# Minibinder mutations against a 4Fe4S-binding SPASM domain-containing protein

The target is a 4Fe4S-binding SPASM domain-containing protein from an Armatimonadota bacterium.

Target sequence: MDSQCEPFKCCTLCGSRWSGLERFVLDTELKVEGYQANFVDPDYGLFLVTHDIDGCGTTLAVWANDFRHLYTGPVYAERHTGQEHCTGRCLERNLVEACDAPCDMAWVRHVLQWLRRHELPPHLAAAAS

Starting binder sequence: NPVPFTLKELREVAENPKNTVIHEKTGLSYEEVKALIGPDGFPDFIARLWRKLDERGMRLVLQ

This is the structural model for those sequences.
Amino acid sequence: MDSQCEPFKCCTLCGSRWSGLERFVLDTELKVEGYQANFVDPDYGLFLVTHDIDGCGTTLAVWANDFRHLYTGPVYAERHTGQEHCTGRCLERNLVEACDAPCDMAWVRHVLQWLRRHELPPHLAAAAS
Amino acid sequence: NPVPFTLKELREVAENPKNTVIHEKTGLSYEEVKALIGPDGFPDFIARLWRKLDERGMRLVLQ
Repeated sequence: MDSQCEPFKCCTLCGSRWSGLERFVLDTELKVEGYQANFVDPDYGLFLVTHDIDGCGTTLAVWANDFRHLYTGPVYAERHTGQEHCTGRCLERNLVEACDAPCDMAWVRHVLQWLRRHELPPHLAAAAS
Repeated sequence: NPVPFTLKELREVAENPKNTVIHEKTGLSYEEVKALIGPDGFPDFIARLWRKLDERGMRLVLQ
């Protein structure tokens, strides 16, 4: 544990390293497999991402909170899970689509779309290009 | 078949694989649980558990 330049994510199975969040998002060999919702605290839900290369194939997890700054939209206080108009996506870990409800979990699902598309939102994309 | 865990429960198992919570809730043996615990870190332990439960027809739920 003597490294002071830890990468954003490292896979000990294959040795791959993602030096920063941007590299992680932009890597097209990372396939979003699921989203593990945390119904107590959405910040500590997990994005579940498979390193889809020969010689790896493991599923990596990253905390949703680490990607919070990709989101610039409204943040809501109310939880809509289980309510009549909730689609139930957060109850099914393999459903990764966005949610447009005014729900305190909706921002997480919007952030997830950037990982799925392997793109950065505009406020970060200018810095990366 | 949803199987609920708190982060605290999962962390306690990661720190002591003899902890019985995962076995009691899922039927996974101590050796299967120990195999899911690796040097990568706590979130990656959860990912491996997630995938293992999926293979067994169970769904991990964090609460």

All structures and effects on binding described here are computed, not measured.

## Round 1: D40M

D40M, in a binder loop, raises predicted affinity and is carried forward. The original Asp40 both hydrogen-bonds to target Thr12 and rests against it, whereas Met40 keeps only the packing. The gain suggests that a flexible, nonpolar side chain fits this site well enough to outweigh the lost hydrogen bond.

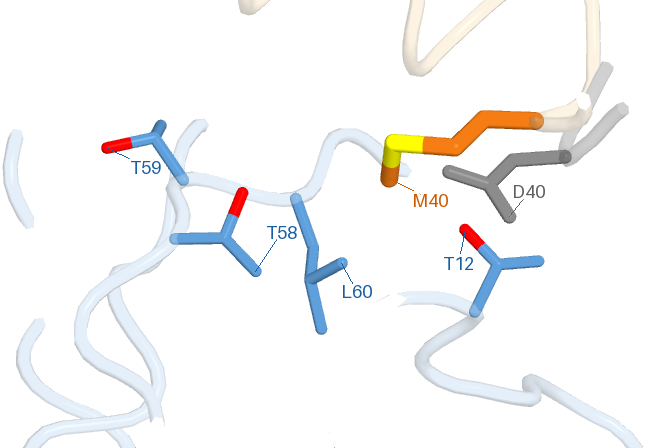
D40M is shown near target Thr12, Thr58, Thr59 and Leu60, with the old side chain gray, the new one orange and target residues blue. These views use one predicted model apiece and draw its polar contacts as dashes; the discussion ignores those that don't recur across predictions.

## Round 2: L62F

L62F, in the binder's second strand, is disfavored by the calculation, so leucine stays. Leu62 lies against target Gln36 and Asn38 and makes a backbone-to-backbone hydrogen bond with target Phe39. Phe62 keeps the packing but loses that bond, and binder Leu60 and Val61 no longer pack against target Gln36 and Phe39, respectively. The larger ring probably keeps the strand from seating closely.

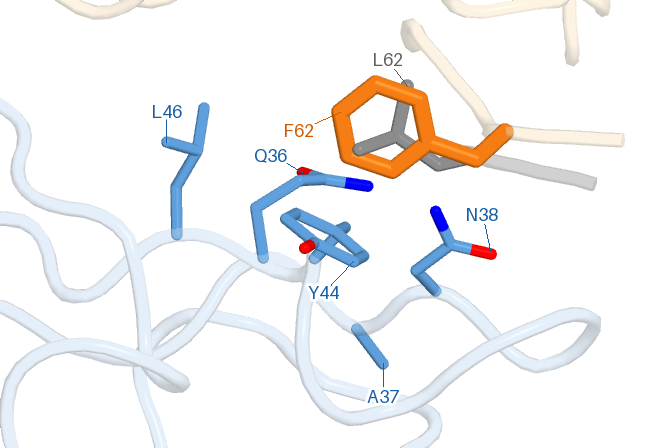
L62F is shown with target Gln36, Asn38, Tyr44 and Leu46.

## Round 3: L7N + M40Q + I46Y + L62Q

L7N + M40Q + I46Y + L62Q gives a poorer predicted binder than the best design so far and is dropped. The binder shifts on the target. In its first helix, Asn7 gives up the leucine's contact with target Trp63 and only grazes target Asn38, while Gln40 moves from target Thr12 to Lys9. In the fourth helix, Tyr46 keeps the contact with target Leu46, adds packing with Gln36 and Leu48, and hydrogen-bonds to Gln36 and Arg93.

Binder Gln62 also hydrogen-bonds to target Gln36, but its backbone bond to Phe39 disappears, as does the bond from binder Asp44 to the backbone of target Ala61. The new polar contacts apparently do not make up for these losses, although no single mutation can be blamed.

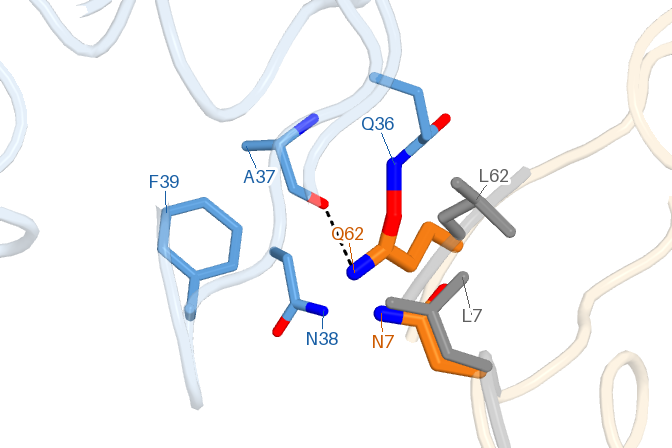
L62Q and L7N are shown near target Gln36, Asn38 and Phe39, with the old binder laid onto the new pose.

## Round 4: K18E

With K18E, predicted binding is essentially unchanged, and the mutation is not kept. Neither lysine nor glutamate at this binder loop position makes a lasting contact with the target, which probably explains why reversing the charge matters so little.

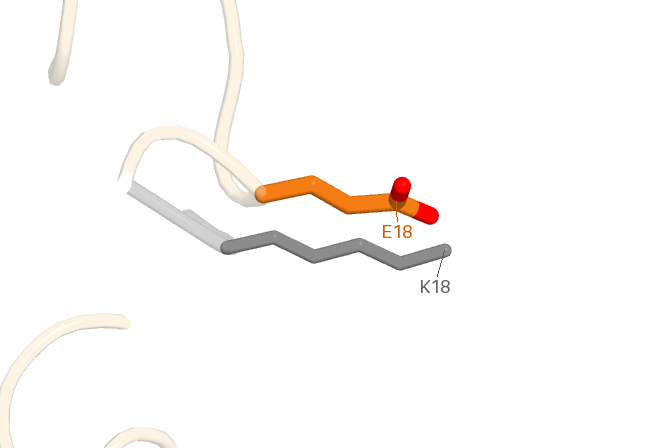
K18E is shown with no target residue near enough to draw.

## Round 5: M40N

M40N sharply reduces predicted binding, and methionine is retained. Met40 rests against target Thr12, but the asparagine variant cannot be placed reliably on the target. A shorter, polar side chain may pack less well here. However, the similarly sized aspartate supports a defined pose in the starting design, so the size of the drop is unexplained.

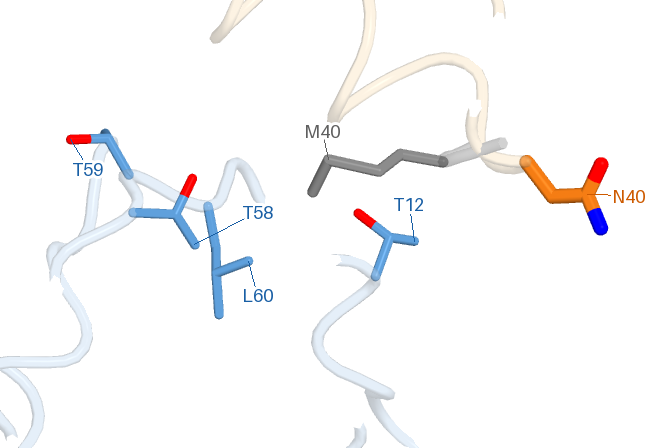
M40N is shown with target Thr12, Thr58, Thr59 and Leu60.

## Round 6: L7Y + F42Y + L60K + L62F

L7Y + F42Y + L60K + L62F is strongly disfavored by the calculation and is discarded. No dependable pose emerges. In the best design so far, Leu7 and the fourth-helix residue Phe42 lie against target Trp63, while Leu60 and Leu62 hold the second strand against target Gln36, Asn38 and Phe39. Added bulk and polarity may disturb both patches, but only L62F has been examined alone.

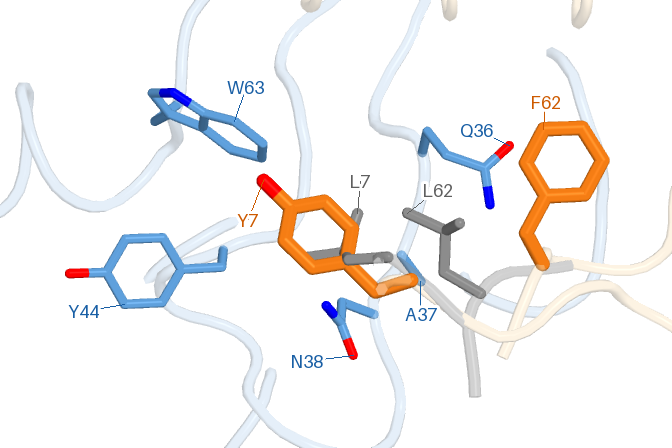
L62F and L7Y are shown near target Gln36, Asn38, Tyr44 and Trp63, with the variant laid onto the earlier pose.

## Round 7: L7F + P43G + R48K + V61A

Predicted affinity falls steeply with L7F + P43G + R48K + V61A, and none of these mutations is kept. The variant's placement is uncertain, leaving only the old contacts to interpret. Binder Leu7 meets target Trp63, Pro43 in the fourth helix meets target Ala61 and Trp63, and Val61 meets target Phe39. Binder Arg48 merely brushes target Thr58. Glycine and alanine remove nonpolar surface, which plausibly contributes to the fall.

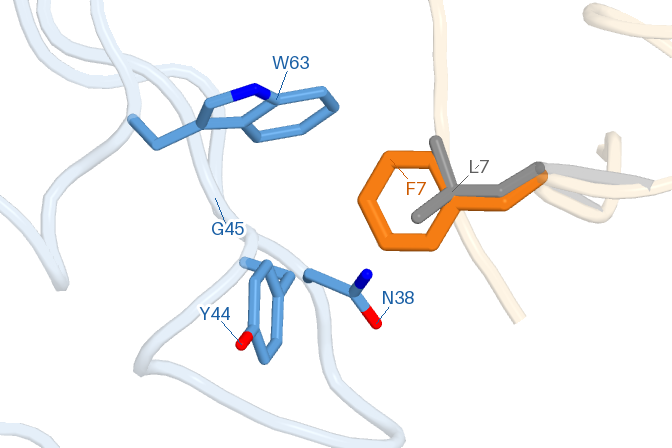
L7F is shown near target Asn38, Tyr44 and Trp63, with the variant superposed on the earlier pose.

## Round 8: H23E + I37K + M40E + D54K

H23E + I37K + M40E + D54K is predicted to impair binding severely and is set aside. The model finds no reliable arrangement of the complex. Binder His23 and Ile37, in the second and third helices, have no stable target contacts to lose. M40E, however, puts a charge where methionine meets target Thr12, and D54K replaces the fourth helix's salt-bridge partner for target Arg93 with a like charge. Either could contribute.

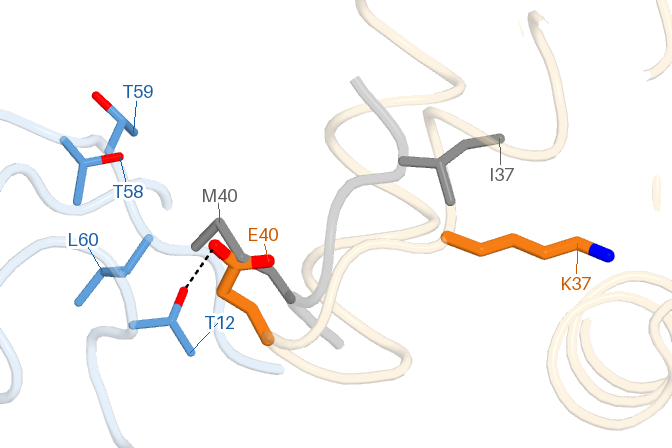
M40E and I37K are shown with target Thr12, Thr58, Thr59 and Leu60.

## Round 9: P39N + G41K + W50Y + E55K

P39N + G41K + W50Y + E55K improves predicted binding, and all four mutations join Met40 in the best design so far. In the fourth helix, Tyr50 sits against target Leu48 and Arg93, as tryptophan does. Binder Pro39 has only a glancing contact with target Thr12, and the new Asn39 and Lys41 in the loop and Lys55 in the helix make no persistent contacts in this structure.

Elsewhere, binder Asp44 gains packing with target Thr12, while binder Ala47, Asp54 and Leu60 lose theirs with target Thr59, Arg93 and Gln36, respectively. The smaller ring or an altered loop may help the helix settle, but this round cannot separate the two.

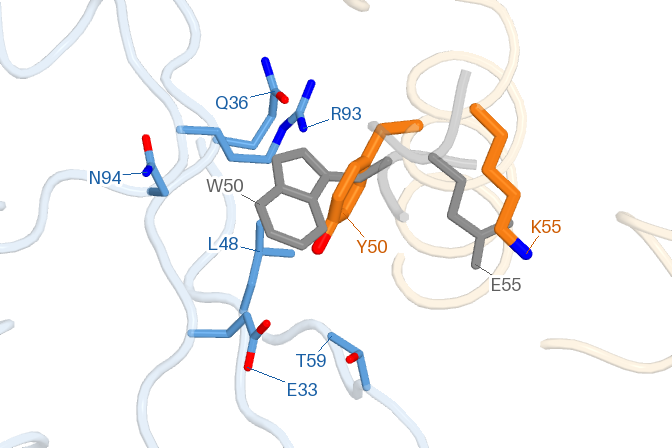
W50Y and E55K are shown with target Glu33, Leu48, Thr59 and Arg93.

## Round 10: L62F

On the updated background, L62F lowers predicted affinity and is not adopted. As in round 2, Phe62 still contacts target Gln36 and Asn38, but target Phe39 loses both its backbone bond to this residue and its packing with binder Val61. The repeated pattern supports the inference that the ring displaces the end of the strand.

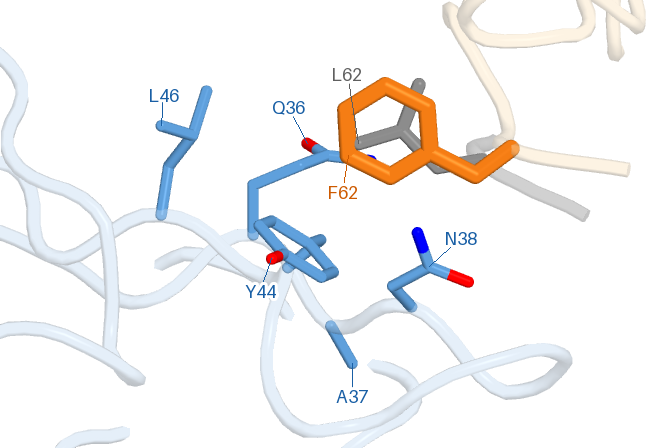
L62F is shown beside target Gln36, Asn38, Tyr44 and Leu46.

## Round 11: P43E + Y50F + L60F + V61P

P43E + Y50F + L60F + V61P yields a much poorer predicted binder and is rejected. Its position on the target is unresolved. P43E brings a charge to the nonpolar contact with target Ala61 and Trp63, and Y50F removes the hydroxyl from the ring beside target Leu48 and Arg93. L60F enlarges a residue whose backbone bonds to target Gln36, and V61P may distort the strand next to target Phe39. Their individual effects are unknown.

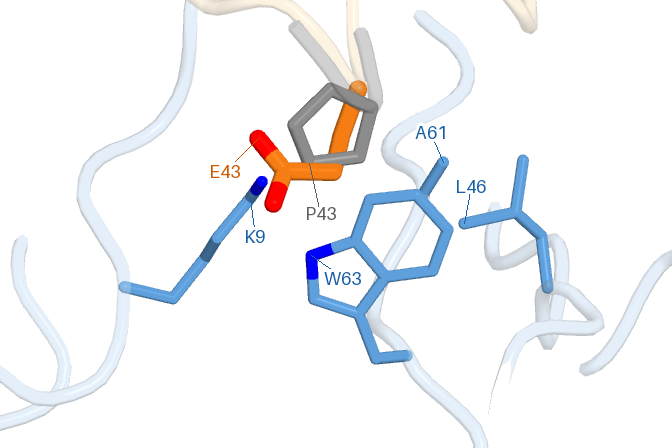
P43E is shown near target Lys9, Leu46, Ala61 and Trp63, with the variant laid onto the earlier pose.

## Round 12: M40R + R51P + R59E + L60D

The calculation heavily disfavors M40R + R51P + R59E + L60D, and the best design so far stands. No trustworthy pose is obtained. All four original residues touch the target: Met40 at Thr12, Arg51 through a hydrogen bond to Thr59, Arg59 through one to the Leu91 backbone, and Leu60 through its own backbone to Gln36. Possible causes include a proline within the fourth helix, two new acidic residues in the second strand and the loss of methionine.

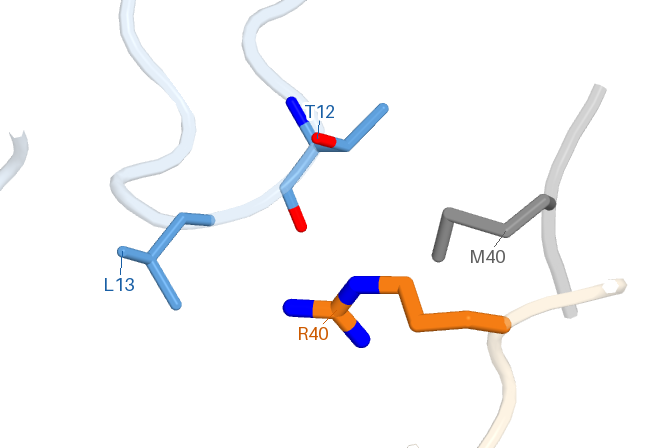
M40R is shown near target Thr12 and Leu13, with the variant superposed on the earlier pose.

## Round 13: V21E + Y50W + D54E + L62F

Predicted binding is greatly reduced by V21E + Y50W + D54E + L62F, which is not carried forward. Binder position 21, in the second helix, remains without a steady contact. Trp50 adds target Thr59 to its neighbors, Glu54 keeps the salt bridge to target Arg93, and binder Lys41 gains one to target Glu6.

Phe62 reaches target Leu46, but both strand contacts with target Phe39 vanish again, and binder Asp44 stops packing against target Thr12. The drop exceeds that of L62F alone, suggesting that other mutations add to it.

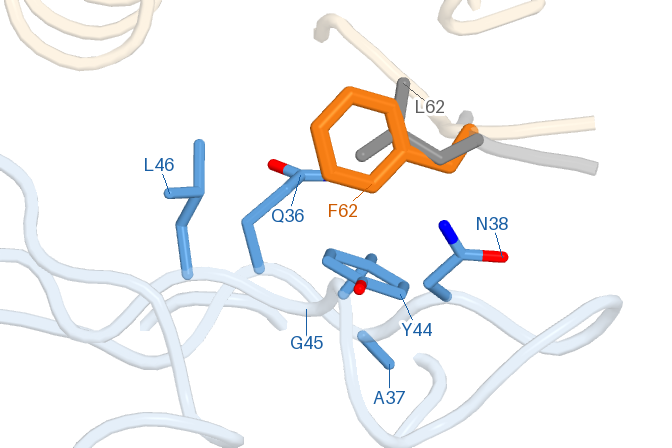
L62F is shown among target Gln36, Asn38, Tyr44, Gly45 and Leu46.

## Round 14: D54E

D54E alone is predicted to impair binding, so aspartate remains. Asp54 forms a salt bridge with target Arg93, whereas Glu54 hardly contacts it. A new salt bridge between binder Arg51 and target Glu33 does not compensate. Glutamate does pair with Arg93 in round 13, so the extra methylene seems to make the pairing less dependable without ruling it out.

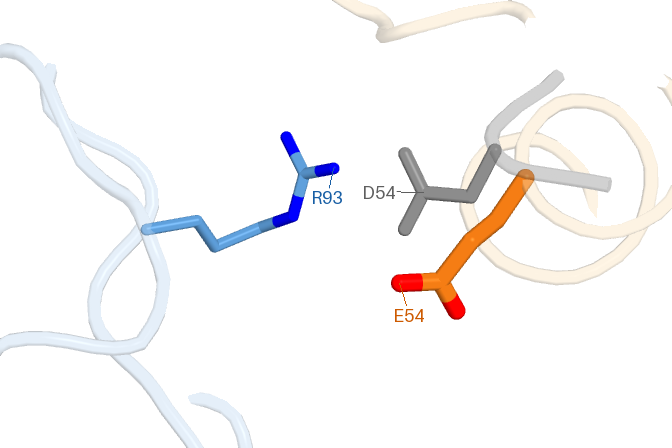
D54E is shown with target Arg93.

## Round 15: F42M

F42M is favored by the calculation and enters the best design so far. Met42 lies against target Trp63, as phenylalanine does, and the adjacent Pro43 now also reaches target Leu46. Binder Arg51 loses its hydrogen bond to target Thr59. The flexible methionine may adapt to the tryptophan ring and let this end of the helix fit more closely.

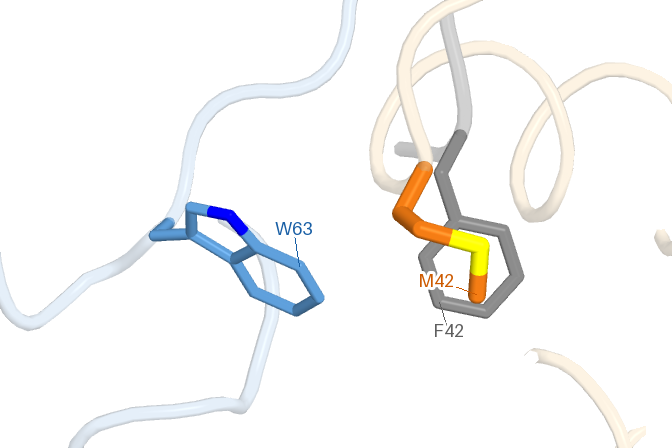
F42M is shown with target Trp63.

## Round 16: D44T

With D44T, in the fourth helix, predicted affinity falls sharply, and the mutation is discarded. Asp44 forms a salt bridge with target Lys9, hydrogen-bonds to the backbone of target Ala61 and touches target Thr12. The variant has no well-defined pose. Neutral, branched threonine cannot form the salt bridge and probably cannot reproduce the hydrogen-bond geometry, which points to Asp44 as an anchor.

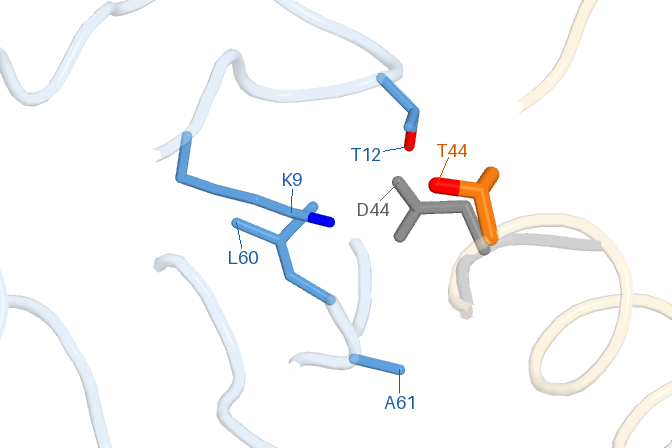
D44T is shown near target Lys9, Thr12, Leu60 and Ala61, with the variant laid onto the earlier pose.

## Round 17: Y50W

Y50W, which restores the starting residue, makes a far poorer predicted binder, and tyrosine is kept. Trp50 retains the contacts with target Leu48 and Arg93 and adds Thr59, to which binder Arg51 again hydrogen-bonds. These contacts do not explain the decline. The isolated mutation does show that the calculation prefers tyrosine in this background, and it suggests that W50Y contributes to the gain in round 9.

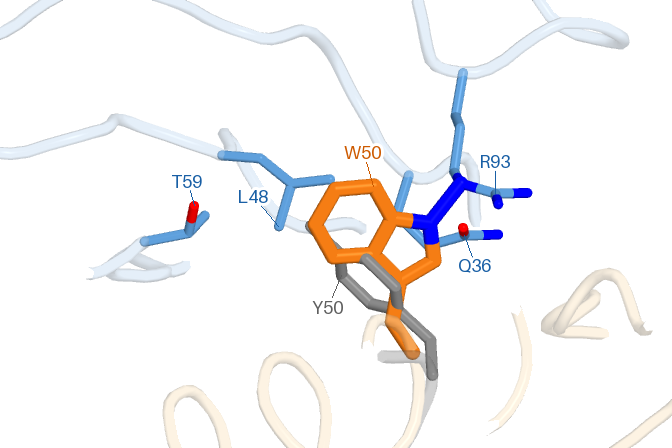
Y50W is shown with target Gln36, Leu48, Thr59 and Arg93.

## Final design: P39N + D40M + G41K + F42M + W50Y + E55K

The best design overall comes from round 15 and combines the mutations of rounds 1, 9 and 15. It is a far better predicted binder than the starting design, and its interface is modelled with confidence.

Final binder sequence: NPVPFTLKELREVAENPKNTVIHEKTGLSYEEVKALIGNMKMPDFIARLYRKLDKRGMRLVLQ

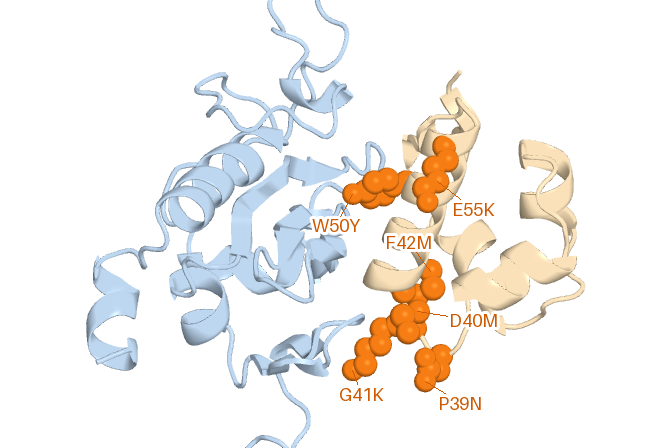
The final complex is shown with the target pale blue, the binder pale orange and the side chains that differ from the start as orange spheres.

## What the predictions favor

The predictions favor a nonpolar cluster around target Trp63, Leu46 and Ala61, supplied by binder Leu7, Met42, Pro43 and Ile46, with methionine preferred to phenylalanine at position 42. They also favor binder Met40 against target Thr12, and Tyr50 against target Leu48 and Arg93.

Two aspartates provide the favored charge pairs: binder Asp44 with target Lys9, and binder Asp54 with target Arg93. Binder Lys41 also pairs with target Glu6 in the final model, although its contribution is not isolated. Binder Leu60, Val61 and Leu62 complete the interface along target Gln36, Asn38 and Phe39, where leucine at position 62 preserves a backbone hydrogen bond that phenylalanine and glutamine lose.

The single mutations argue for avoiding Asn40, Thr44, Trp50, Glu54 and Phe62 in the binder. New prolines in the fourth helix or second strand, and new charges at packing positions, are also disfavored, though they appear only in combinations. Extra contacts alone do not reliably raise predicted affinity. The calculation favors moderately sized side chains that fit the nonpolar patches while leaving the aspartate salt bridges and backbone hydrogen bonds intact.